# Substitutions in a minibinder against an Actinomycetaceae response regulatory domain

The target was a response regulatory domain-containing protein from Actinomycetaceae.

Target sequence: MTHPMEVEMAEDLVQEQTTTNTVNVLVCSDDSATRREVLAAVGRKAGPFLPEISWQEAATPDMARAYTEQGNFDLLILDGESPKLGGLGLGKMIHDEIDPDIPFIVILGRPQDEWLARWSGAAGYVSFPIDPRELADKVAGILTDRLR

Starting binder sequence: VEELVRKAEEIRRRRLEKIRALADLIAEADPDLKERILEYRGAFYDEIEEAKANADQPENLRRIITLLKMMADFIEMAREHVEERLEEAREAAQ

In silico complex, binder last:
Amino acid sequence: MTHPMEVEMAEDLVQEQTTTNTVNVLVCSDDSATRREVLAAVGRKAGPFLPEISWQEAATPDMARAYTEQGNFDLLILDGESPKLGGLGLGKMIHDEIDPDIPFIVILGRPQDEWLARWSGAAGYVSFPIDPRELADKVAGILTDRLR
Amino acid sequence: VEELVRKAEEIRRRRLEKIRALADLIAEADPDLKERILEYRGAFYDEIEEAKANADQPENLRRIITLLKMMADFIEMAREHVEERLEEAREAAQ
């Protein structure tokens, strides 16, 4: 078993290497359980030929906006069930005000709301309850297209 | 001053047109779609009021203009979806 200091240094070195060859993904939901579910479903490597993912979590739309204004993201994953306009409105607003080219996936409460995903300009959608394989496959597909 | 007043009048007029367009869609929509359209009408209203309350004039106006553009796109997409459901209902009745 490695010393805690050595584990911490090893984690830093891995982060440094993957930072030069990583993709940045933001997940936004007011529900921390939903954010954890997304992270667990996709993990740190979306596919065998994709870079590792550097995750950023946001609990509120204001924080998600701030992160997208200050950083470079390759994909957003937005909870469409969040209050008010939710992730659907957030994604559309980011496209209108910040960066129209960042793809995003919206998580819908029900599949019948696909027309709302179209309104938002989402690159894809999944529905609750989240199927981990479906979400991971959509993430991998969108990142592959963006990087190529 | 006259340009600022004219801009404010245009924003007000655009908001009223969108409120009326949403009311027309709600009247045509089936119960499920009506409920979703009503939810989004409320959400847009809440976001616009929040923008008015929490920002100085320039940022307030920018955010409200963005929300009005988003509402216009929503109305267009909702109209298309209402029409799709009505056509499906007519075809099912044939």
């Amino acid at each position: 078993m490695t010393h805690p200091m050595e584990v911490e240094m090893a984690e830093d070195l891995v982060q440094e290497q993957t930072t030069t060859n990583t993709v940045n993904v933001l997940v936004c939901s007011d529900d921390s359980a939903t954010r954890r579910e997304v992270l667990a479903a996709v993990g740190r490597k979306a596919g065998p030929f994709l870079p590792e993912i550097s995750w950023q979590e946001a609990a509120t739309p204001d924080m998600a906006r701030a992160y997208t204004e200050q950083g470079n993201f390759d994909l957003l994953i937005l909870d469409g069930e969040s209050p008010k306009l939710g992730g659907l409105g957030l994604g559309k607003m980011i496209h209108d005000e910040i960066d129209p080219d960042i793809p995003f996936i919206v998580i819908l409460g029900r599949p019948q709301d696909e027309w709302l995903a179209r309104w938002s300009g989402a690159a894809g959608y999944v529905s609750f309850p989240i199927d981990p394989r479906e979400l991971a496959d959509k993430v991998a597909g969108i990142l592959t297209d963006r990087l190529r | 001053v006259e340009e600022l007043v004219r801009k404010a009048e245009e924003i007000r007029r655009r908001r009223l047109e969108k409120i009326r367009a949403l009311a027309d869609l709600i009247a045509e929509a089936d119960p499920d779609l009506k409920e979703r359209i009503l939810e989004y009408r409320g959400a847009f209203y809440d976001e616009i009021e929040e923008a008015k309350a929490n920002a100085d004039q320039p940022e307030n106006l920018r955010r409200i203009i963005t929300l009005l553009k988003m509402m216009a796109d929503f109305i267009e997409m909702a109209r298309e979806h209402v029409e799709e459901r009505l056509e499906e209902a007519r075809e099912a009745a044939q």

All structures, and all judgments of whether binding rose, fell or held, were computed rather than measured.

(1) After Y40F+D73E+M77A, the binder was predicted to bind about as before. In helix 2, F40 lay against target L85, L116 and W119 as tyrosine had, suggesting that the hydroxyl was dispensable. In helix 3, E73 kept the salt bridge to target K92, while A77 lost target R118 but still met W115 and W119. The starting design remained the parent sequence.

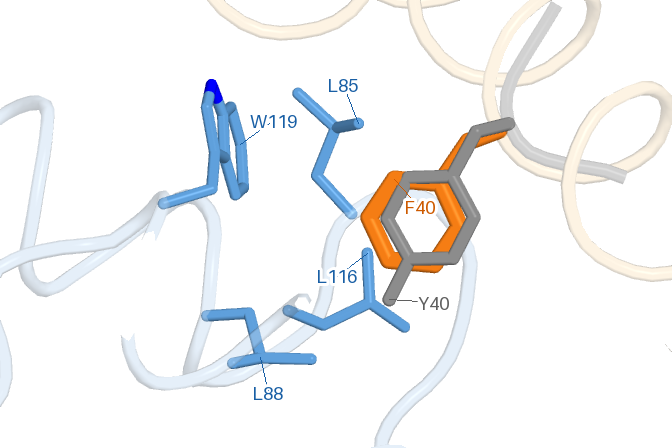
Y40F beside target L85, L88, L116 and W119, with the old side chain in gray, the new one in orange and target residues in blue. The close-ups each come from a single predicted structure, whose polar contacts are dashed; the discussion ignores those that don't recur across predictions.

(2) The Y40G+D73S+A78D variant was predicted to bind far less avidly than the parent sequence. It could not be placed reliably on the target, so its contacts were unknown. The substitutions removed the ring at binder position 40, eliminated the charge paired with target K92 and put a carboxylate where alanine had met target W115. Any of these could have been costly.

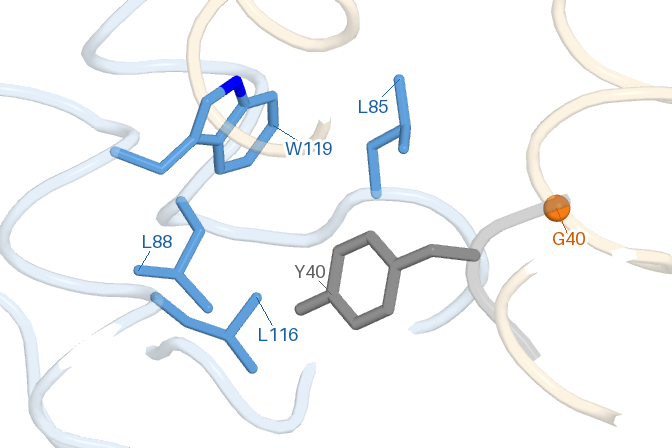
Y40G, with the variant laid onto the earlier design's pose, near target L85, L88, L116 and W119.

(3) Predicted binding of the L33P+E47I+M70Q+F74M variant was severely impaired, and no dependable binding arrangement emerged. In the parent sequence, L33 had touched target W115, E47 had touched L85, and M70 and F74 had covered a largely nonpolar surface including M93, W115 and W119. Proline may have disrupted helix 2, and polar glutamine probably suited that surface less well than methionine.

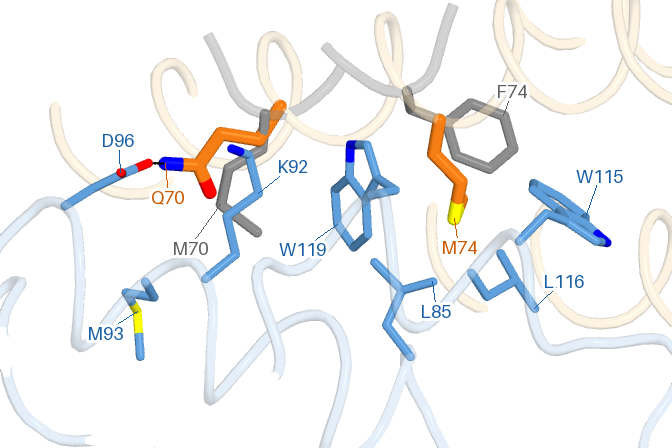
M70Q and F74M with target L85, K92, M93, D96, W115, L116 and W119.

(4) Against the target, D32E+I37D+Y40L was predicted to perform far worse than the parent sequence. E32 preserved the salt bridge to target R110, but L40 reached only target L85 and L116, losing W119. Binder position 37 made no lasting target contact before or after, so aspartate there may instead have disturbed the binder's own packing. A new salt bridge from binder D30 to target R110 did not compensate.

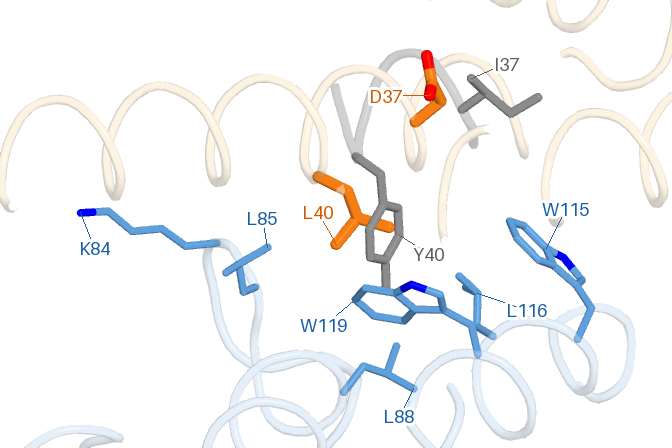
Y40L and I37D with target K84, L85, L88, W115, L116 and W119.

(5) With M70R+F74M+H81N, predicted affinity fell sharply. R70 formed salt bridges with target D96 and E97 but gave up side-chain packing against G89 and W119, and binder T66 lost its hydrogen bond to target E97. M74 and N81 retained their predecessors' packing partners. The added charge pairs apparently could not replace a close nonpolar fit, although all three substitutions may have contributed.

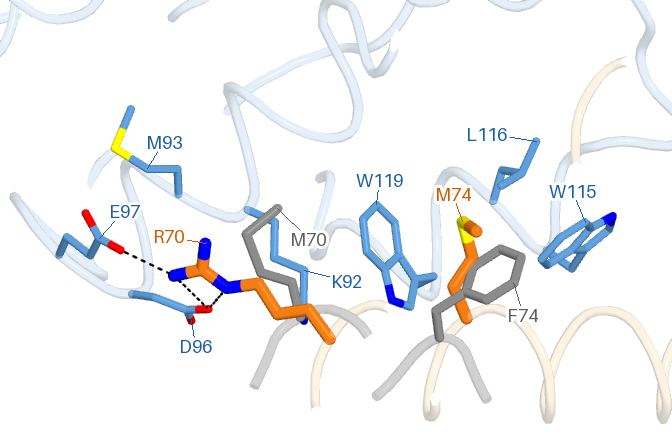
M70R and F74M with target K92, M93, D96, E97, W115, L116 and W119.

(6) Swapped into the parent sequence, F44Y+E47K+A78V greatly weakened modelled binding. Binder F44 had bridged target L85 and W119, whereas Y44 met only L85. K47 only grazed L85 and brought a positive charge to the region of target K84, a potentially unfavorable pairing. V78 still contacted target W115, but the salt bridge from binder D32 to target R110 disappeared.

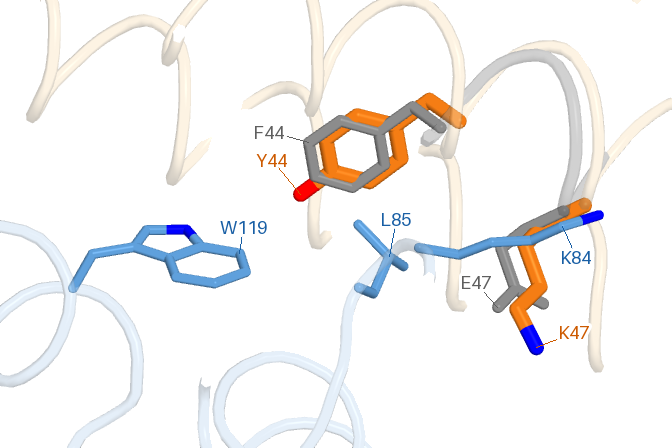
F44Y and E47K with target K84, L85 and W119.

(7) After A43T+F44Y+E47A, the binder was expected to bind more loosely. T43 stayed against target K84 and L85, and this time Y44 kept both L85 and W119, so tyrosine did not necessarily break that bridge. A47 no longer reached L85. That loss, or the addition of two hydroxyl groups near a leucine, may have accounted for the decline.

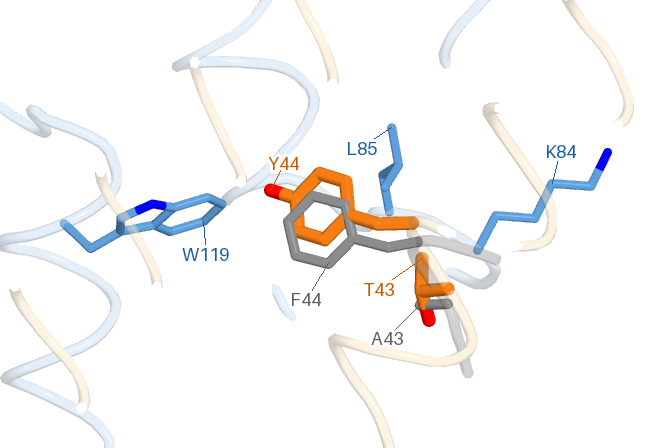
F44Y and A43T with target K84, L85 and W119.

(8) The R36Y+E47Y+R63K+M77L variant was predicted to bind much less avidly than the parent sequence. Y36 replaced a salt bridge to target D113 with hydrogen bonds and packing at R110 and D113, and Y47 spread across target K84, L85 and M93. However, K63 lost arginine's contacts with target M93 and E97, and L77 lost W115. The broader tyrosine contacts seemingly did not offset the two lost salt bridges and other changes.

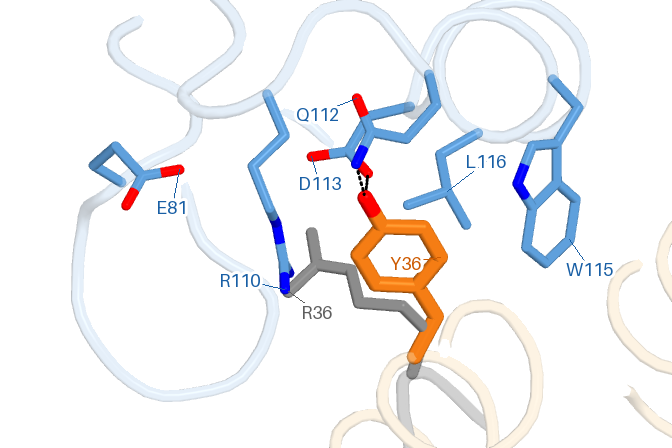
R36Y with target E81, R110, Q112, D113, W115 and L116.

(9) Predicted binding of the L67M+A78V+E84L variant was improved. In helix 3, L67 had contacted only target M93, whereas the longer, flexible methionine also reached L85, plausibly filling the space between them. V78 stayed on target W115, and L84 gave up a marginal contact with R118. Binder T66 gained a hydrogen bond to target D96, although the D32 salt bridge to target R110 and the F74 contact with target L116 were lost. No single substitution could be credited, and all three entered the new parent sequence.

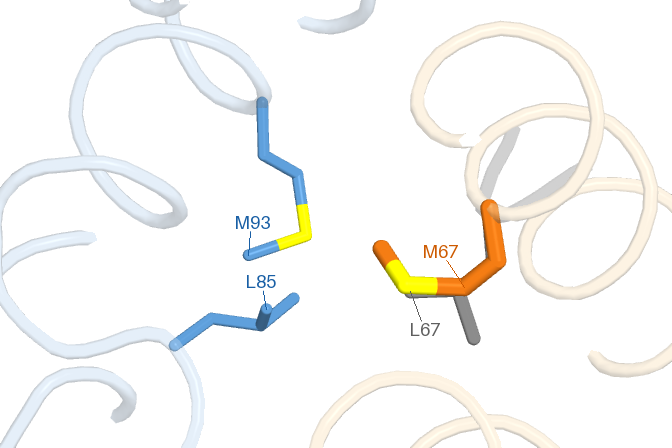
L67M with target L85 and M93.

(10) Against the target, Y40N+R62Y+R63K was modelled as performing far worse than the parent sequence. The small, polar N40 only brushed target L85 and L116 and no longer met W119. Y62 made little contact with target E97, K63 again lost M93, and binder T66 lost its bond to target D96. Removing both arginines should have eased repulsion from target R65, but the lost packing apparently mattered more.

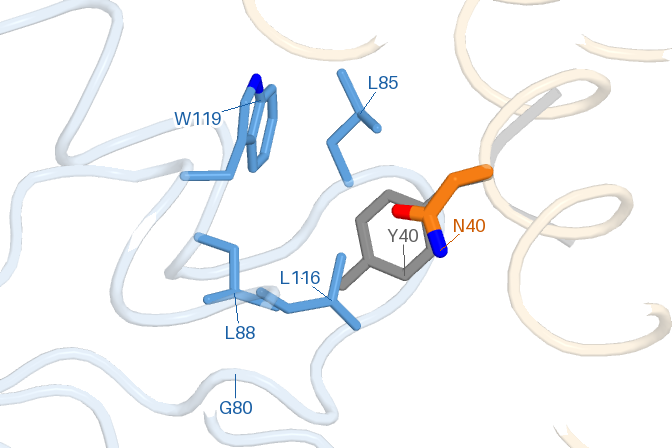
Y40N with target G80, L85, L88, L116 and W119.

(11) With D32Y+Y40F+V78A+R79E, predicted affinity rose. Binder D32 had only skimmed target R110, whereas Y32 rested against it and hydrogen-bonded to target E81. F40 added target L88 to its three existing partners. A78 kept target W115, and position 79 remained out of contact. Binder D30 gained a salt bridge to target R110, though near the like-charged D113, while binder R36 traded its D113 salt bridge for a bond to the target G80 backbone. Because Y40F had also appeared in the neutral candidate 1, the gain may have depended on the combination. This candidate became the parent sequence.

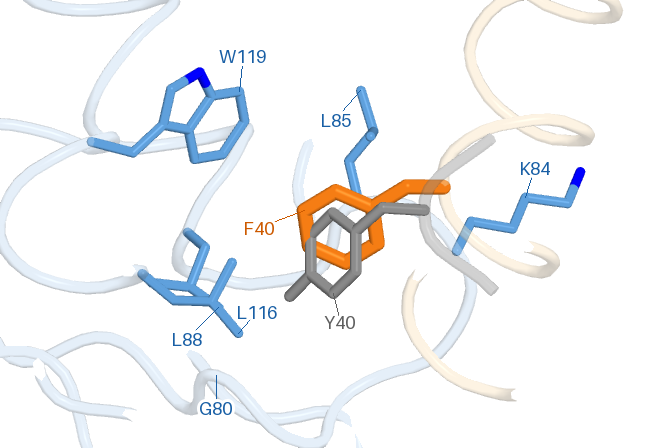
Y40F with target G80, K84, L85, L88, L116 and W119.

(12) Introduced into the parent sequence, E39D+F44I+F74Y+H81F impaired predicted binding. The shorter D39 lost glutamate's packing and backbone hydrogen bond at target K84. I44 lost target W119, and F81 stayed against target W115 but could not reproduce histidine's hydrogen bond. Y74 kept both tryptophans, while binder F40 lost target L88. Several small losses probably added up.

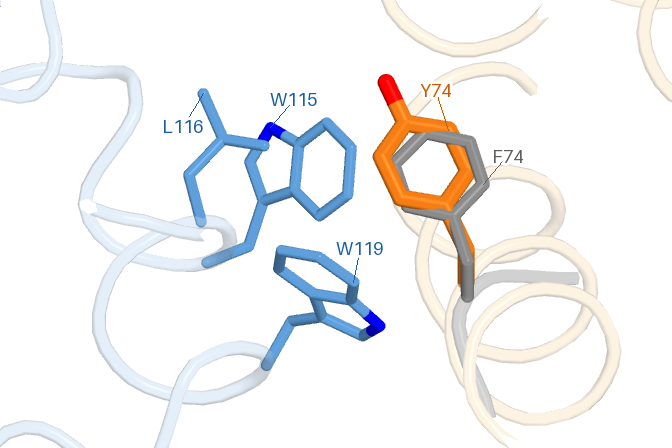
F74Y with target W115, L116 and W119.

(13) After E2R+R13D+M77A+H81K, the binder was expected to bind about as before. Positions 2 and 13, in helix 1, had no persistent target contacts. A77 again gave up only target R118, and K81 exchanged a hydrogen bond to target W115 for a salt bridge to E114. Binder Y32 switched from target E81 to Q112 and D113, and binder D30 lost its salt bridge to target R110. These exchanges appeared to balance, and the parent sequence was retained.

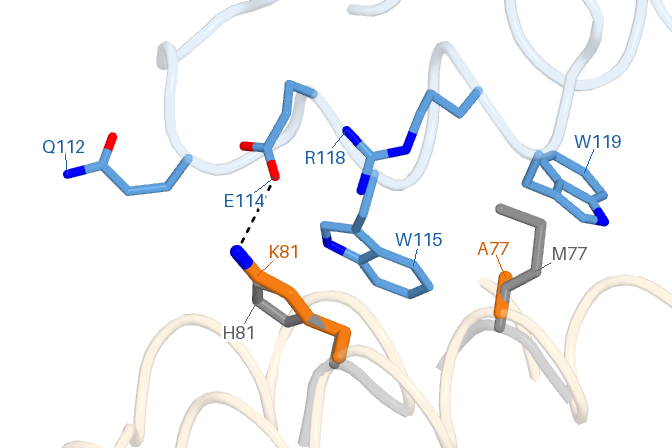
M77A and H81K with target Q112, E114, W115, R118 and W119.

(14) The L33Y+F40N+A43M+F74L variant was predicted to bind far less avidly than the parent sequence, and its position on the target was too uncertain to assign contacts. It removed two aromatic rings that had met target W119 and enlarged the side chains facing target W115 (binder position 33) and K84 and L85 (position 43). Both lost packing and crowding were plausible causes.

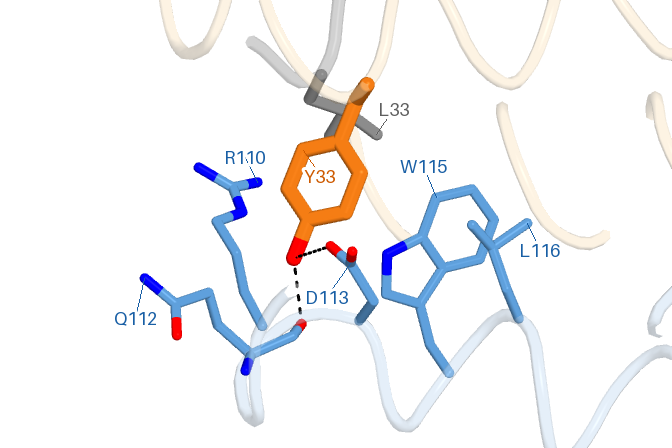
L33Y with target R110, Q112, D113, W115 and L116.

(15) Predicted binding of the Y32D+F40L+R62N+M67L variant was impaired. D32 still touched target R110 but lost the bond to E81, and L40 lost target L88 and W119. N62 gave up arginine's hydrogen bond to the target E97 backbone, and L67 only grazed target L85 and M93. Binder R36 regained its salt bridge to target D113, but this apparently could not make up for the shorter reach of all four side chains.

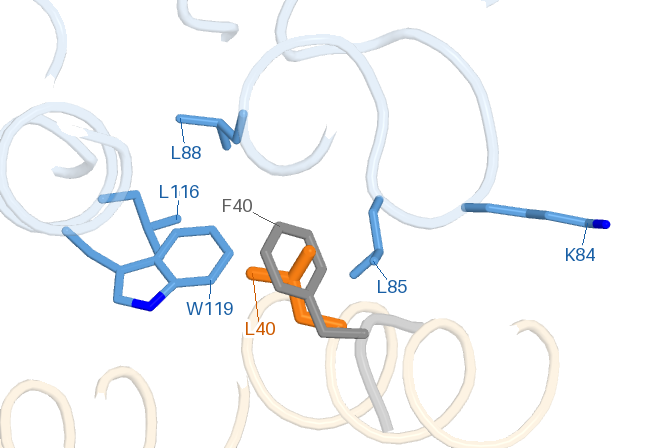
F40L with target K84, L85, L88, L116 and W119.

Candidate 11 was the best design overall. It carried D32Y+Y40F+L67M+R79E+E84L relative to the starting design and was predicted to bind far better, with a confidently modelled interface.

Final binder sequence: VEELVRKAEEIRRRRLEKIRALADLIAEADPYLKERILEFRGAFYDEIEEAKANADQPENLRRIITMLKMMADFIEMAEEHVELRLEEAREAAQ

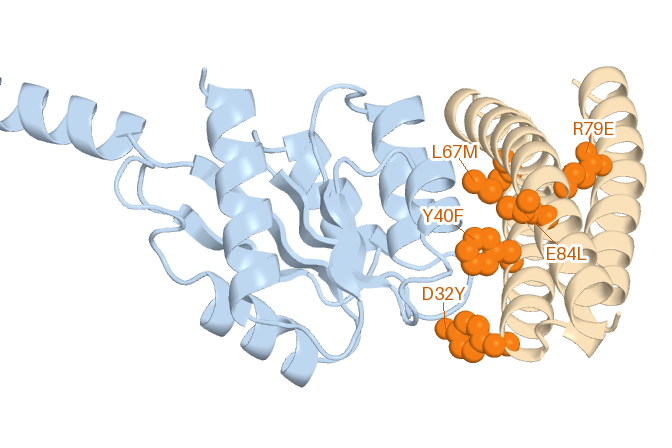
The whole final complex, with the target in pale blue, the binder in pale orange and side chains that differ from the start as orange spheres.

The predictions favored nonpolar side chains from helices 2 and 3 covering target L85, L88, M93, W115, L116 and W119. Binder position 40 was best served by an aromatic ring, as every candidate with glycine, leucine or asparagine there fared worse. F44, M70 and F74 were likewise never replaced without a predicted loss, and the best design had methionine at 67 and small side chains at 43 and 78.

Around this core, the favored design placed binder Y32 at target E81 and R110, E39 at target K84, R62, R63 and T66 at target E97, and an acidic residue at 73 opposite target K92. Binder positions 77 and 81 appeared more tolerant. The predictions argued against shrinking the central aromatic residues, putting charge or proline at nonpolar helical positions, and replacing R63 with lysine. Because substitutions were always tested in groups, these preferences remained inferences.